Antibody Fv design against a PBP superfamily domain-containing protein

A tyrosine on a helix stood out amid the many arginines of the binding site on this target, a PBP superfamily domain-containing protein from Gammaproteobacteria. All structures and binding effects described here were predicted by computation, and none was measured.

Target sequence: MLAVVLWCCTVKSAAASTVVVNNSVVLDKLTSAQLRSIFTMRQIQWPDGSPIYVVVLPDDSAEHQRFSREQLRLFPYQLTNIWDRQSFSGTASRPWLAKDQAHMMELLRTTPGSIGYVEQYQADPAVKEVRIE

Starting Fv: VH: QVQLQQPGAELVKPGASVKLSCKASGYTFTDNVMNWVKQRPGQGLEWIGNIFPEDGETNYNERFKSKATLTVDTSSSTAYMQLSSLTSDDSAVYYCARQDDEVLVMAYWGQGTLVTVSA VL: EIVMTQAAPSVPVTPGESVSISCRSSKSLLTSDGEGPLYWFLQRPGQSPQLLIYRYSHRYSGVPDRFSGSGSGTAFTLRISRVEAEDVGVYYCLQDFEEPYTFGAGTKLELK

Here is the predicted structure of the unmutated complex.
């Protein structure tokens, strides 16, 4: 009797997000706490003092919902409330909005200091992947 | 099965500090936010704060910032809350409560630790 | 800070009846997707709180369908149809729209 071993290919968390920065950003990894600080607009400068330009997808996009829940451990409405509160009080601006993943990559390629996320990242010389630890 | 184990009671003197523990099992400790909640006898619930166990980031209710300090020990899968400068107002049950993966709210609760501050 | 108000401290009910428990927020909890950061918990005597309803109206795993949530904006209702003896306890609403997260003062459900 031949034992059949079922080999199950698991994809990363069904479309796990890749954090991507413009090539001008001088780092290649972030902690989860740093990622949350950046995307909640609590951290607005890179370590060298240059400004961070945060780019997000729309609240109702599946990509944004997965990124917010899985990487930031926040619901999109919690994140939006944080941005609205900071914008209203004048302590930070809202993130830039990309229409879709193609527009996200366009903004990341052309904007020094920018950070965003995509699913199914493809290498591009103007940007680089950031490892989250 | 997710379990959050808390000691049943702590008796402490006014002016002292106490460190309350919440030992987690049945899941990967670093994956989920841990909350702490206070309940005075016969009264309602107050959110104290939370901690992200992966990196130790904390968020506090302003009313508890000078009272409570949240920490974790990932090697033992244990969350801690230290309460300082205890007074009779600190006599209460203190719960730890883990956020659920899908609903991102306090779905898994410990049984609570009764802290009694008495001379 | 968002104040959550449960105006009724207790509600007596006869088993088999339906009851509604109200909660109001001092600030609108509306979100862009129409679901709000409003939750209901039950604390039975001598027990820890347990989650019943999340995001206004969704029943958490294992919660009987006689529990339903409704409302939006600043006014929210937990409805319990065909109340059973095991439903006795204190019901709390909670918001997690902004920190600090805040609970209502609770509404005690008592059997006559």
């Amino acid at each position: 009797m031949l034992a059949v071993v079922l080999w199950c290919c698991t994809v990363k968390s069904a479309a796990a997000s890749t954090v991507v920065v413009n090539n001008s950003v001088v780092l290649d990894k972030l902690t989860s706490a740093q990622l949350r600080s950046i995307f909640t607009m609590r951290q607005i400068q890179w370590p060298d003092g240059s400004p961070i330009y945060v780019v997000v997808l729309p609240d109702d996009s599946a990509e944004h919902q997965r990124f917010s829940r899985e990487q930031l451990r926040l619901f999109p409405y919690q994140l939006t409330n944080i941005w609205d509160r900071q914008s209203f009080s004048g302590t930070a601006s809202r993130p830039w909005l990309a229409k879709d993943q193609a527009h996200m990559m366009e903004l990341l390629r052309t904007t020094p200091g920018s950070i965003g996320y995509v699913e199914q990242y493809q290498a591009d010389p103007a940007v680089k992947e950031v490892r989250i630890e | 099965q997710v379990q959050l184990q808390q000691p049943g009671a702590e008796l402490v003197k006014p002016g002292a500090s106490v460190k309350l523990s919440c030992k987690a099992s049945g899941y990967t400790f670093t994956d989920n936010v841990m909350n702490w909640v206070k309940q005075r006898p016969g009264q309602g619930l107050e959110w104290i704060g939370n901690i992200f166990p992966e990196d130790g980031e904390t968020n506090y209710n302003e009313r508890f910032k000078s009272k409570a300090t949240l920490t974790v020990d990932t090697s033992s899968s244990t969350a801690y809350m230290q309460l300082s400068s205890l007074t009779s107002d600190d006599s209460a049950v203190y719960y730890c409560a883990r956020q659920d993966d899908e609903v991102l709210v306090m779905a898994y609760w410990g049984q609570g630790t009764l802290v009694t501050v008495s001379a | 800070e968002i104040v959550m108000t449960q105006a009724a401290p207790s509600v007596p009910v006869t088993p088999g009846e339906s009851v509604s428990i109200s909660c109001r927020s001092s600030k609108s909890l509306l979100t862009s997707d129409g679901e709000g950061p409003l939750y209901w918990f039950l604390q039975r005597p001598g027990q820890s709180p347990q989650l019943l309803i999340y995001r206004y109206s969704h029943r958490y795993s294992g919660v009987p369908d006689r529990f339903s949530g409704s409302g939006s904006g600043t006014a929210f209702t937990l409805r319990i149809s065909r109340v059973e003896a095991e439903d006795v306890g204190v019901y709390y609403c909670l918001q997690d729209f902004e920190e600090p997260y805040t609970f209502g003062a609770g509404t005690k459900l008592e059997l006559k």

Binder residues carry H: or L: for the heavy or light chain, and target residues have no prefix. Numbering is sequential along each chain.

In the starting model, acidic residues of CDR-H2 paired with R36 and R42, CDR-H3 lay against R69, L74 and F75, and CDR-L1 and CDR-L3 gathered around the tyrosine, Y77. Each step applied script-chosen edits to the baseline, the best design so far, and was compared with it.

Step 1 made L:P37I in CDR-L1, where the proline rested against Y77. The edit was predicted to weaken binding and was dropped. The variant could not be placed reliably on the target, so its contacts were unknown. Proline's compact ring may have held the loop in a shape suited to the tyrosine.

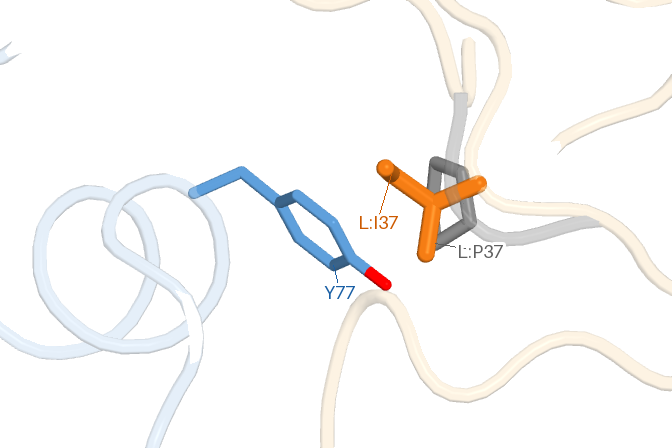
L:P37I beside Y77, overlaid on the baseline pose, with the old side chain gray, the new one orange and target residues blue. Each close-up shows one of several predicted models, with close polar atoms joined by dashes; the text counts only contacts that most of the models share.

Step 2 combined H:N32R/H:D55G. The CDR-H1 asparagine had only grazed R73, while the CDR-H2 aspartate lay against A33 and formed a salt bridge with R36. The predicted effect was negative, and the baseline stood. No dependable binding pose emerged. Adding a positive charge and removing a negative one could both be unfavorable opposite arginines, but their effects were not separated.

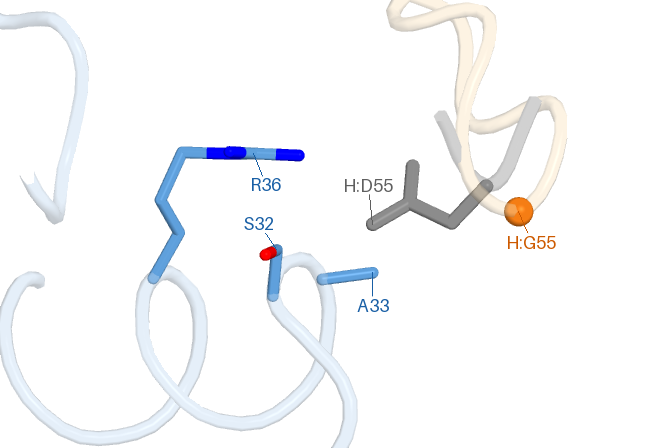
H:D55G near S32, A33 and R36, overlaid on the baseline pose.

Step 3 introduced H:E54D/L:D33G. The CDR-H2 glutamate had just brushed S32, and the CDR-L1 aspartate had no lasting contact. The modelled interface improved, and both edits entered the baseline. H:D54 met A33 and formed a salt bridge with R36, while L:G33 made a backbone hydrogen bond to Q65. L:E35 also reached P76, and L:F97 reached Y77. The shorter acid may have fitted R36 better, and glycine may have let its loop settle, though neither could be credited alone.

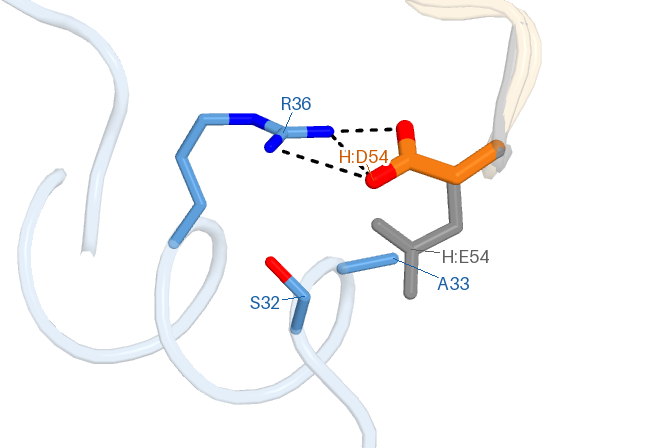
H:E54D with S32, A33 and R36, the earlier binder overlaid on the new pose.

Step 4 was H:F52W, at a CDR-H2 phenylalanine that leaned on R36. It was predicted to boost binding and was carried forward. Tryptophan kept the R36 contact and extended to R73 and L74. Its larger ring system probably helped by covering both the leucine and the nonpolar stretches of the arginine side chains.

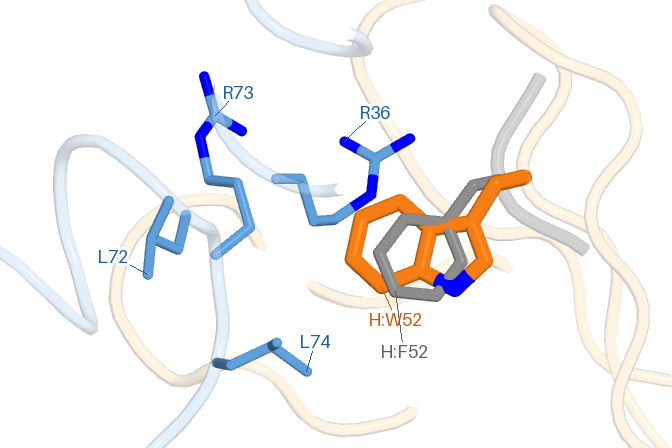
H:F52W among R36, L72, R73 and L74.

Step 5 tried H:W52Y/H:D54E, replacing the tryptophan that spanned R36, R73 and L74 and the aspartate that met A33 and R36. The modelled interface deteriorated sharply, and neither edit was kept. H:Y52 touched only R42, although H:E54 met A33 and paired with R36 and R42. H:D55 left A33 and R36 for R42, the backbone hydrogen bond of H:D31 moved from R73 to R36, and H:N59 bonded to R85. The heavy chain appeared to have shifted, and its new polar contacts seemingly did not repay those it gave up.

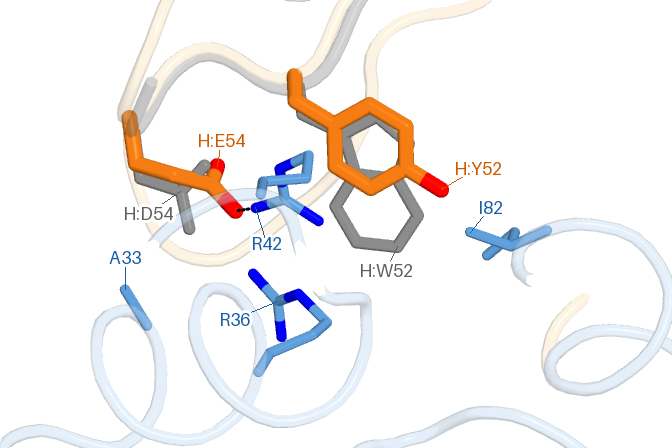
H:W52Y/H:D54E with A33, R36, R42 and I82, the earlier binder overlaid on the new pose.

Step 6 made L:R55K/L:D96L. The CDR-L2 arginine lay against F75, close to the like charge of R69, and the CDR-L3 aspartate touched and hydrogen-bonded to Y77. The pair was predicted to diminish binding and was discarded. Lysine held no consistent contact, and leucine made only a backbone hydrogen bond to Y77. L:E35 gained F75, but H:L104 lost R69 and L:F97 lost Y77. Looser packing around the tyrosine was one plausible cost.

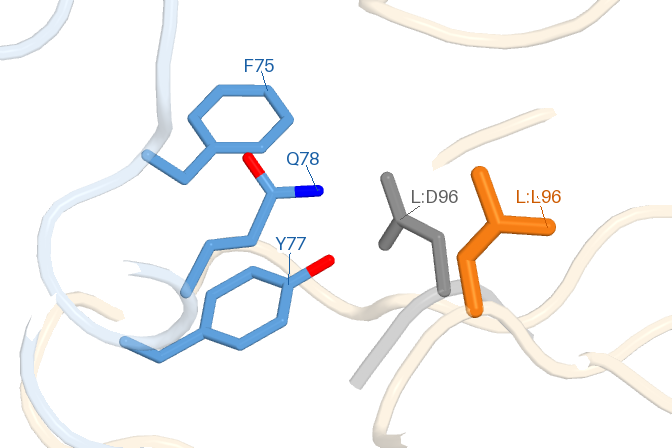
L:D96L near F75, Y77 and Q78.

Step 7 paired H:D54Y/L:F97T. The aspartate had met A33 and paired with R36, while the CDR-L3 phenylalanine lay on Y77 and made a backbone hydrogen bond to N81. The predicted effect was strongly negative, leaving the baseline unchanged. H:Y54 touched A33 and S37 with no salt bridge, and L:T97 kept only the N81 bond. H:D31 and H:N59 rearranged as in step 5, H:W52 lost R73, and H:D55 lost A33. The missing charge, the missing ring at Y77, or both could have been responsible.

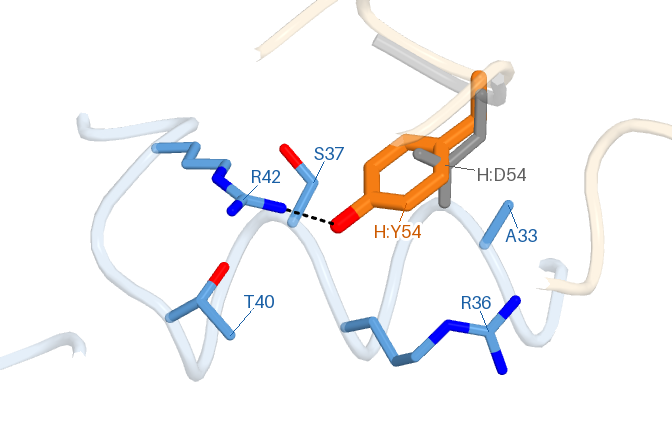
H:D54Y with A33, R36, S37, T40 and R42, the earlier binder overlaid on the new pose.

Step 8 introduced H:L104N/L:T31S. The CDR-H3 leucine nestled among R69, R73, L74 and F75, and the CDR-L1 threonine touched Y77. These edits were predicted to weaken binding greatly and were set aside. The variant's placement was too uncertain to assign contacts. A polar amide probably suited the leucine's partly hydrophobic surroundings poorly, though losing threonine's methyl group may also have mattered.

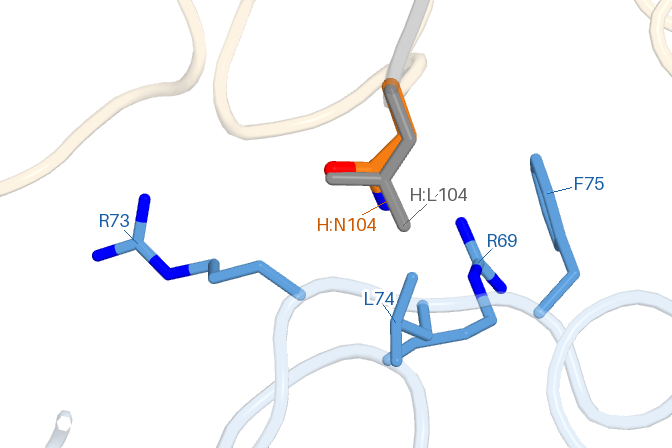
H:L104N among R69, R73, L74 and F75, overlaid on the baseline pose.

Step 9 tried H:W52F/L:E35Q, changing the tryptophan on R36, R73 and L74 and a CDR-L1 glutamate that now rested on Y77. The modelled interface deteriorated markedly, so the baseline remained. Phenylalanine reached only R36, and glutamine had no persistent partner. The smaller ring undid step 4 and likely accounted for part of the loss, with the glutamate's share unresolved.

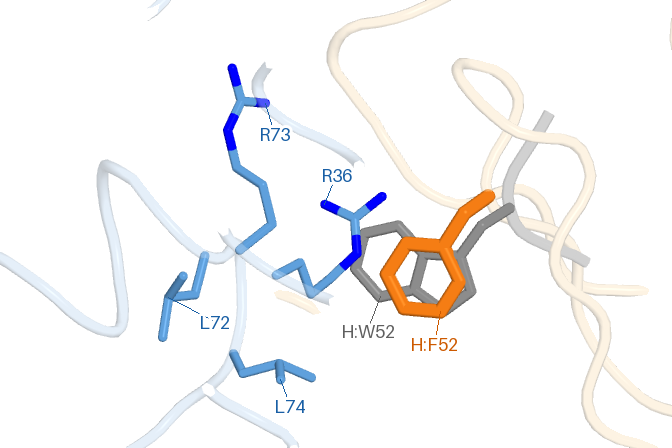
H:W52F beside R36, L72, R73 and L74.

Step 10 was H:D55P, at an aspartate that touched A33 and formed salt bridges with R36 and R42. It was predicted to diminish binding and was not retained. Proline made no stable contact. The salt bridge from H:D54 to R36 and the backbone hydrogen bond from H:E102 to R69 also vanished, suggesting that proline disturbed the wider fit as well as removing a charge.

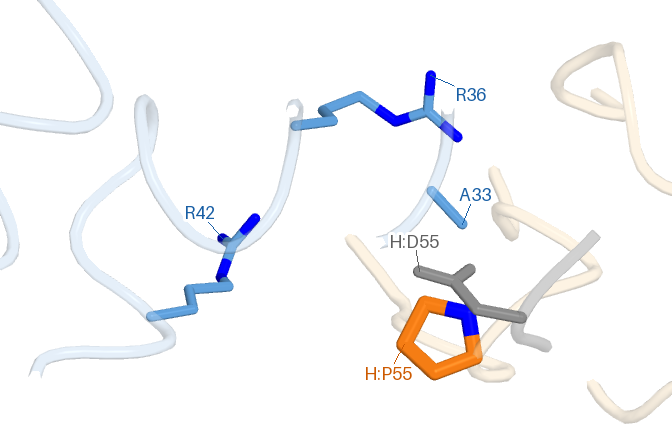
H:D55P near A33, R36 and R42.

Step 11 made L:E98T in CDR-L3, where the glutamate only skimmed N81. The predicted effect was negative, and the glutamate stayed. Threonine touched N81 just as lightly, so the contacts did not explain the result. Longer-range attraction to the arginine-rich site may have been reduced.

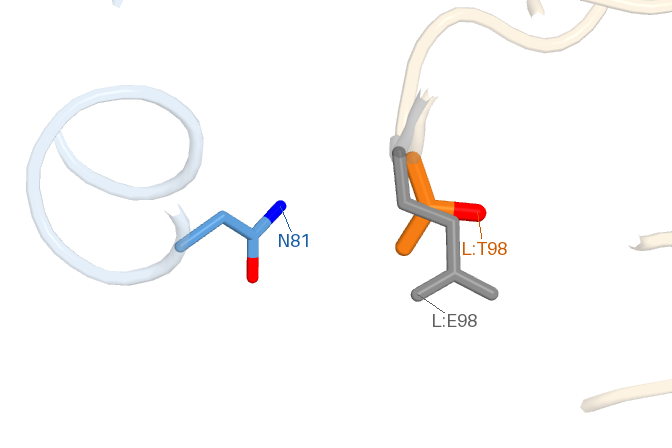
L:E98T next to N81.

Step 12 introduced H:D101E, lengthening a CDR-H3 aspartate that formed a salt bridge with R73. Predicted binding was essentially unchanged, and the baseline was kept. Glutamate only grazed R73, while L:E35 picked up F75. That salt bridge apparently contributed little, or its loss was offset.

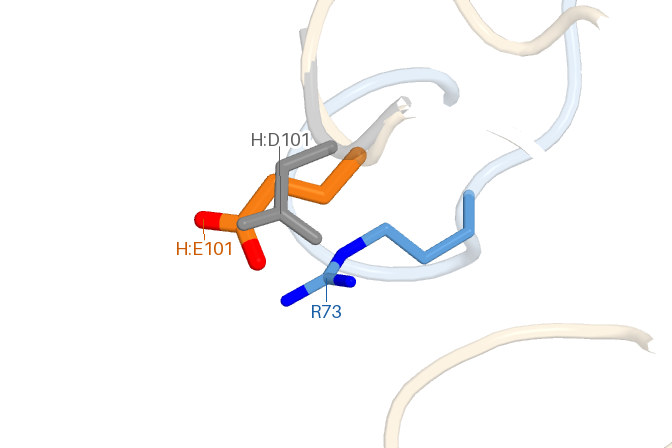
H:D101E next to R73.

Step 13 combined H:D101E/H:V103L, changing the same R73-paired aspartate and a CDR-H3 valine in faint contact with F75. The pair was predicted to strengthen binding and joined the baseline. H:E101 had no regular partner, H:L103 still only brushed F75, and L:R55 lost its F75 contact. Since H:D101E alone had been neutral, the gain seemed to depend on H:V103L, by itself or together with the glutamate. The contacts offered no clear reason.

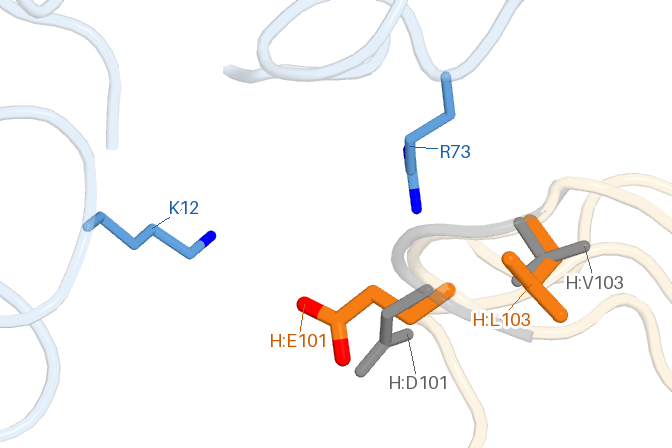
H:D101E/H:V103L with K12 and R73.

Step 14 was H:W52I, at the tryptophan covering R36, R73 and L74. The predicted effect was large and negative, and tryptophan stayed. Isoleucine touched only R36. L:R55 regained F75, but L:Y101 lost a hydrogen bond to Q78. As with phenylalanine and tyrosine, the smaller side chain seemed unable to span R36 and the R73–L74 segment.

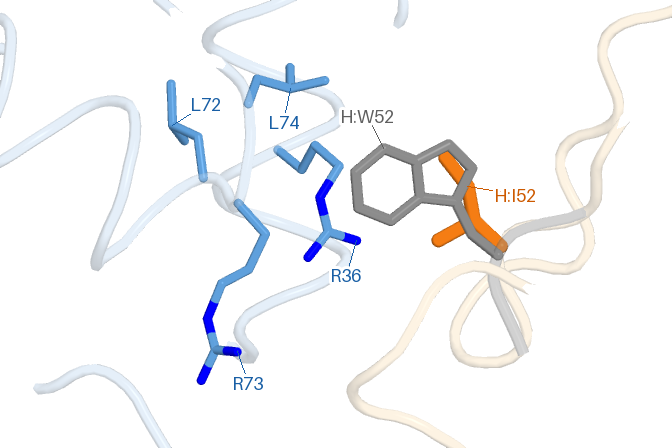
H:W52I among R36, L72, R73 and L74.

Step 15 tried H:N32Y/L:F97M. The asparagine lightly touched R73, while the phenylalanine lay on Y77 and made its backbone hydrogen bond to N81. The modelled interface deteriorated, and both edits were dropped. H:Y32 settled against R73 and L:R55 no longer sat near R69, but L:M97 kept only the N81 bond. As in step 7, losing the aromatic contact with Y77 was a plausible cost, though it was never tested alone.

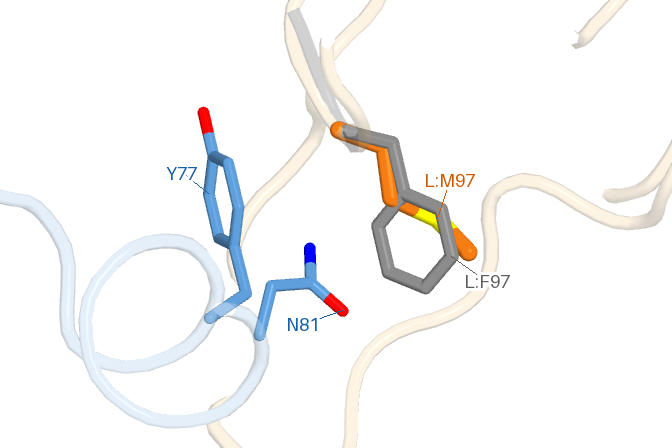
L:F97M near Y77 and N81.

The best design overall was the baseline from step 13, carrying H:F52W/H:E54D/H:D101E/H:V103L/L:D33G. Its interface was modelled with confidence, and together its edits were predicted to strengthen binding greatly over the start.

Final Fv: VH: QVQLQQPGAELVKPGASVKLSCKASGYTFTDNVMNWVKQRPGQGLEWIGNIWPDDGETNYNERFKSKATLTVDTSSSTAYMQLSSLTSDDSAVYYCARQDEELLVMAYWGQGTLVTVSA VL: EIVMTQAAPSVPVTPGESVSISCRSSKSLLTSGGEGPLYWFLQRPGQSPQLLIYRYSHRYSGVPDRFSGSGSGTAFTLRISRVEAEDVGVYYCLQDFEEPYTFGAGTKLELK

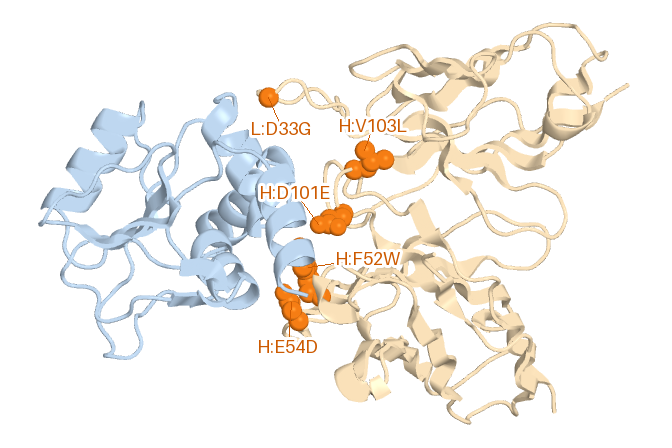
The final complex, with the target pale blue, the binder pale orange and side chains that differ from the start as orange spheres.

Against this target, the predictions favored acids facing the arginines, with large nonpolar side chains alongside. In CDR-H2, that meant H:D54, H:D55 and H:E57 sharing salt bridges with R36, R42 and R73, and a ring as broad as that of H:W52 to reach from R36 to R73 and L74. In CDR-H3, they favored hydrophobic H:L104 against R69, R73, L74 and F75, and, for unclear reasons, H:L103 together with H:E101. On the light chain, they favored keeping Y77 enclosed by L:T31, L:E35, L:P37, the hydrogen-bonding L:D96 and the aromatic L:F97, although most of these were edited only in pairs.

The predictions disfavored shrinking H:W52 and replacing L:P37 with isoleucine, as well as variants that made H:L104 polar or removed the ring of L:F97. Removing acids from CDR-H2 or CDR-L3 also accompanied weaker predicted binding, even at the lightly contacting L:E98. Not every acid or salt bridge appeared necessary, however, as the best design did without both L:D33 and the bridge from H:D101 to R73.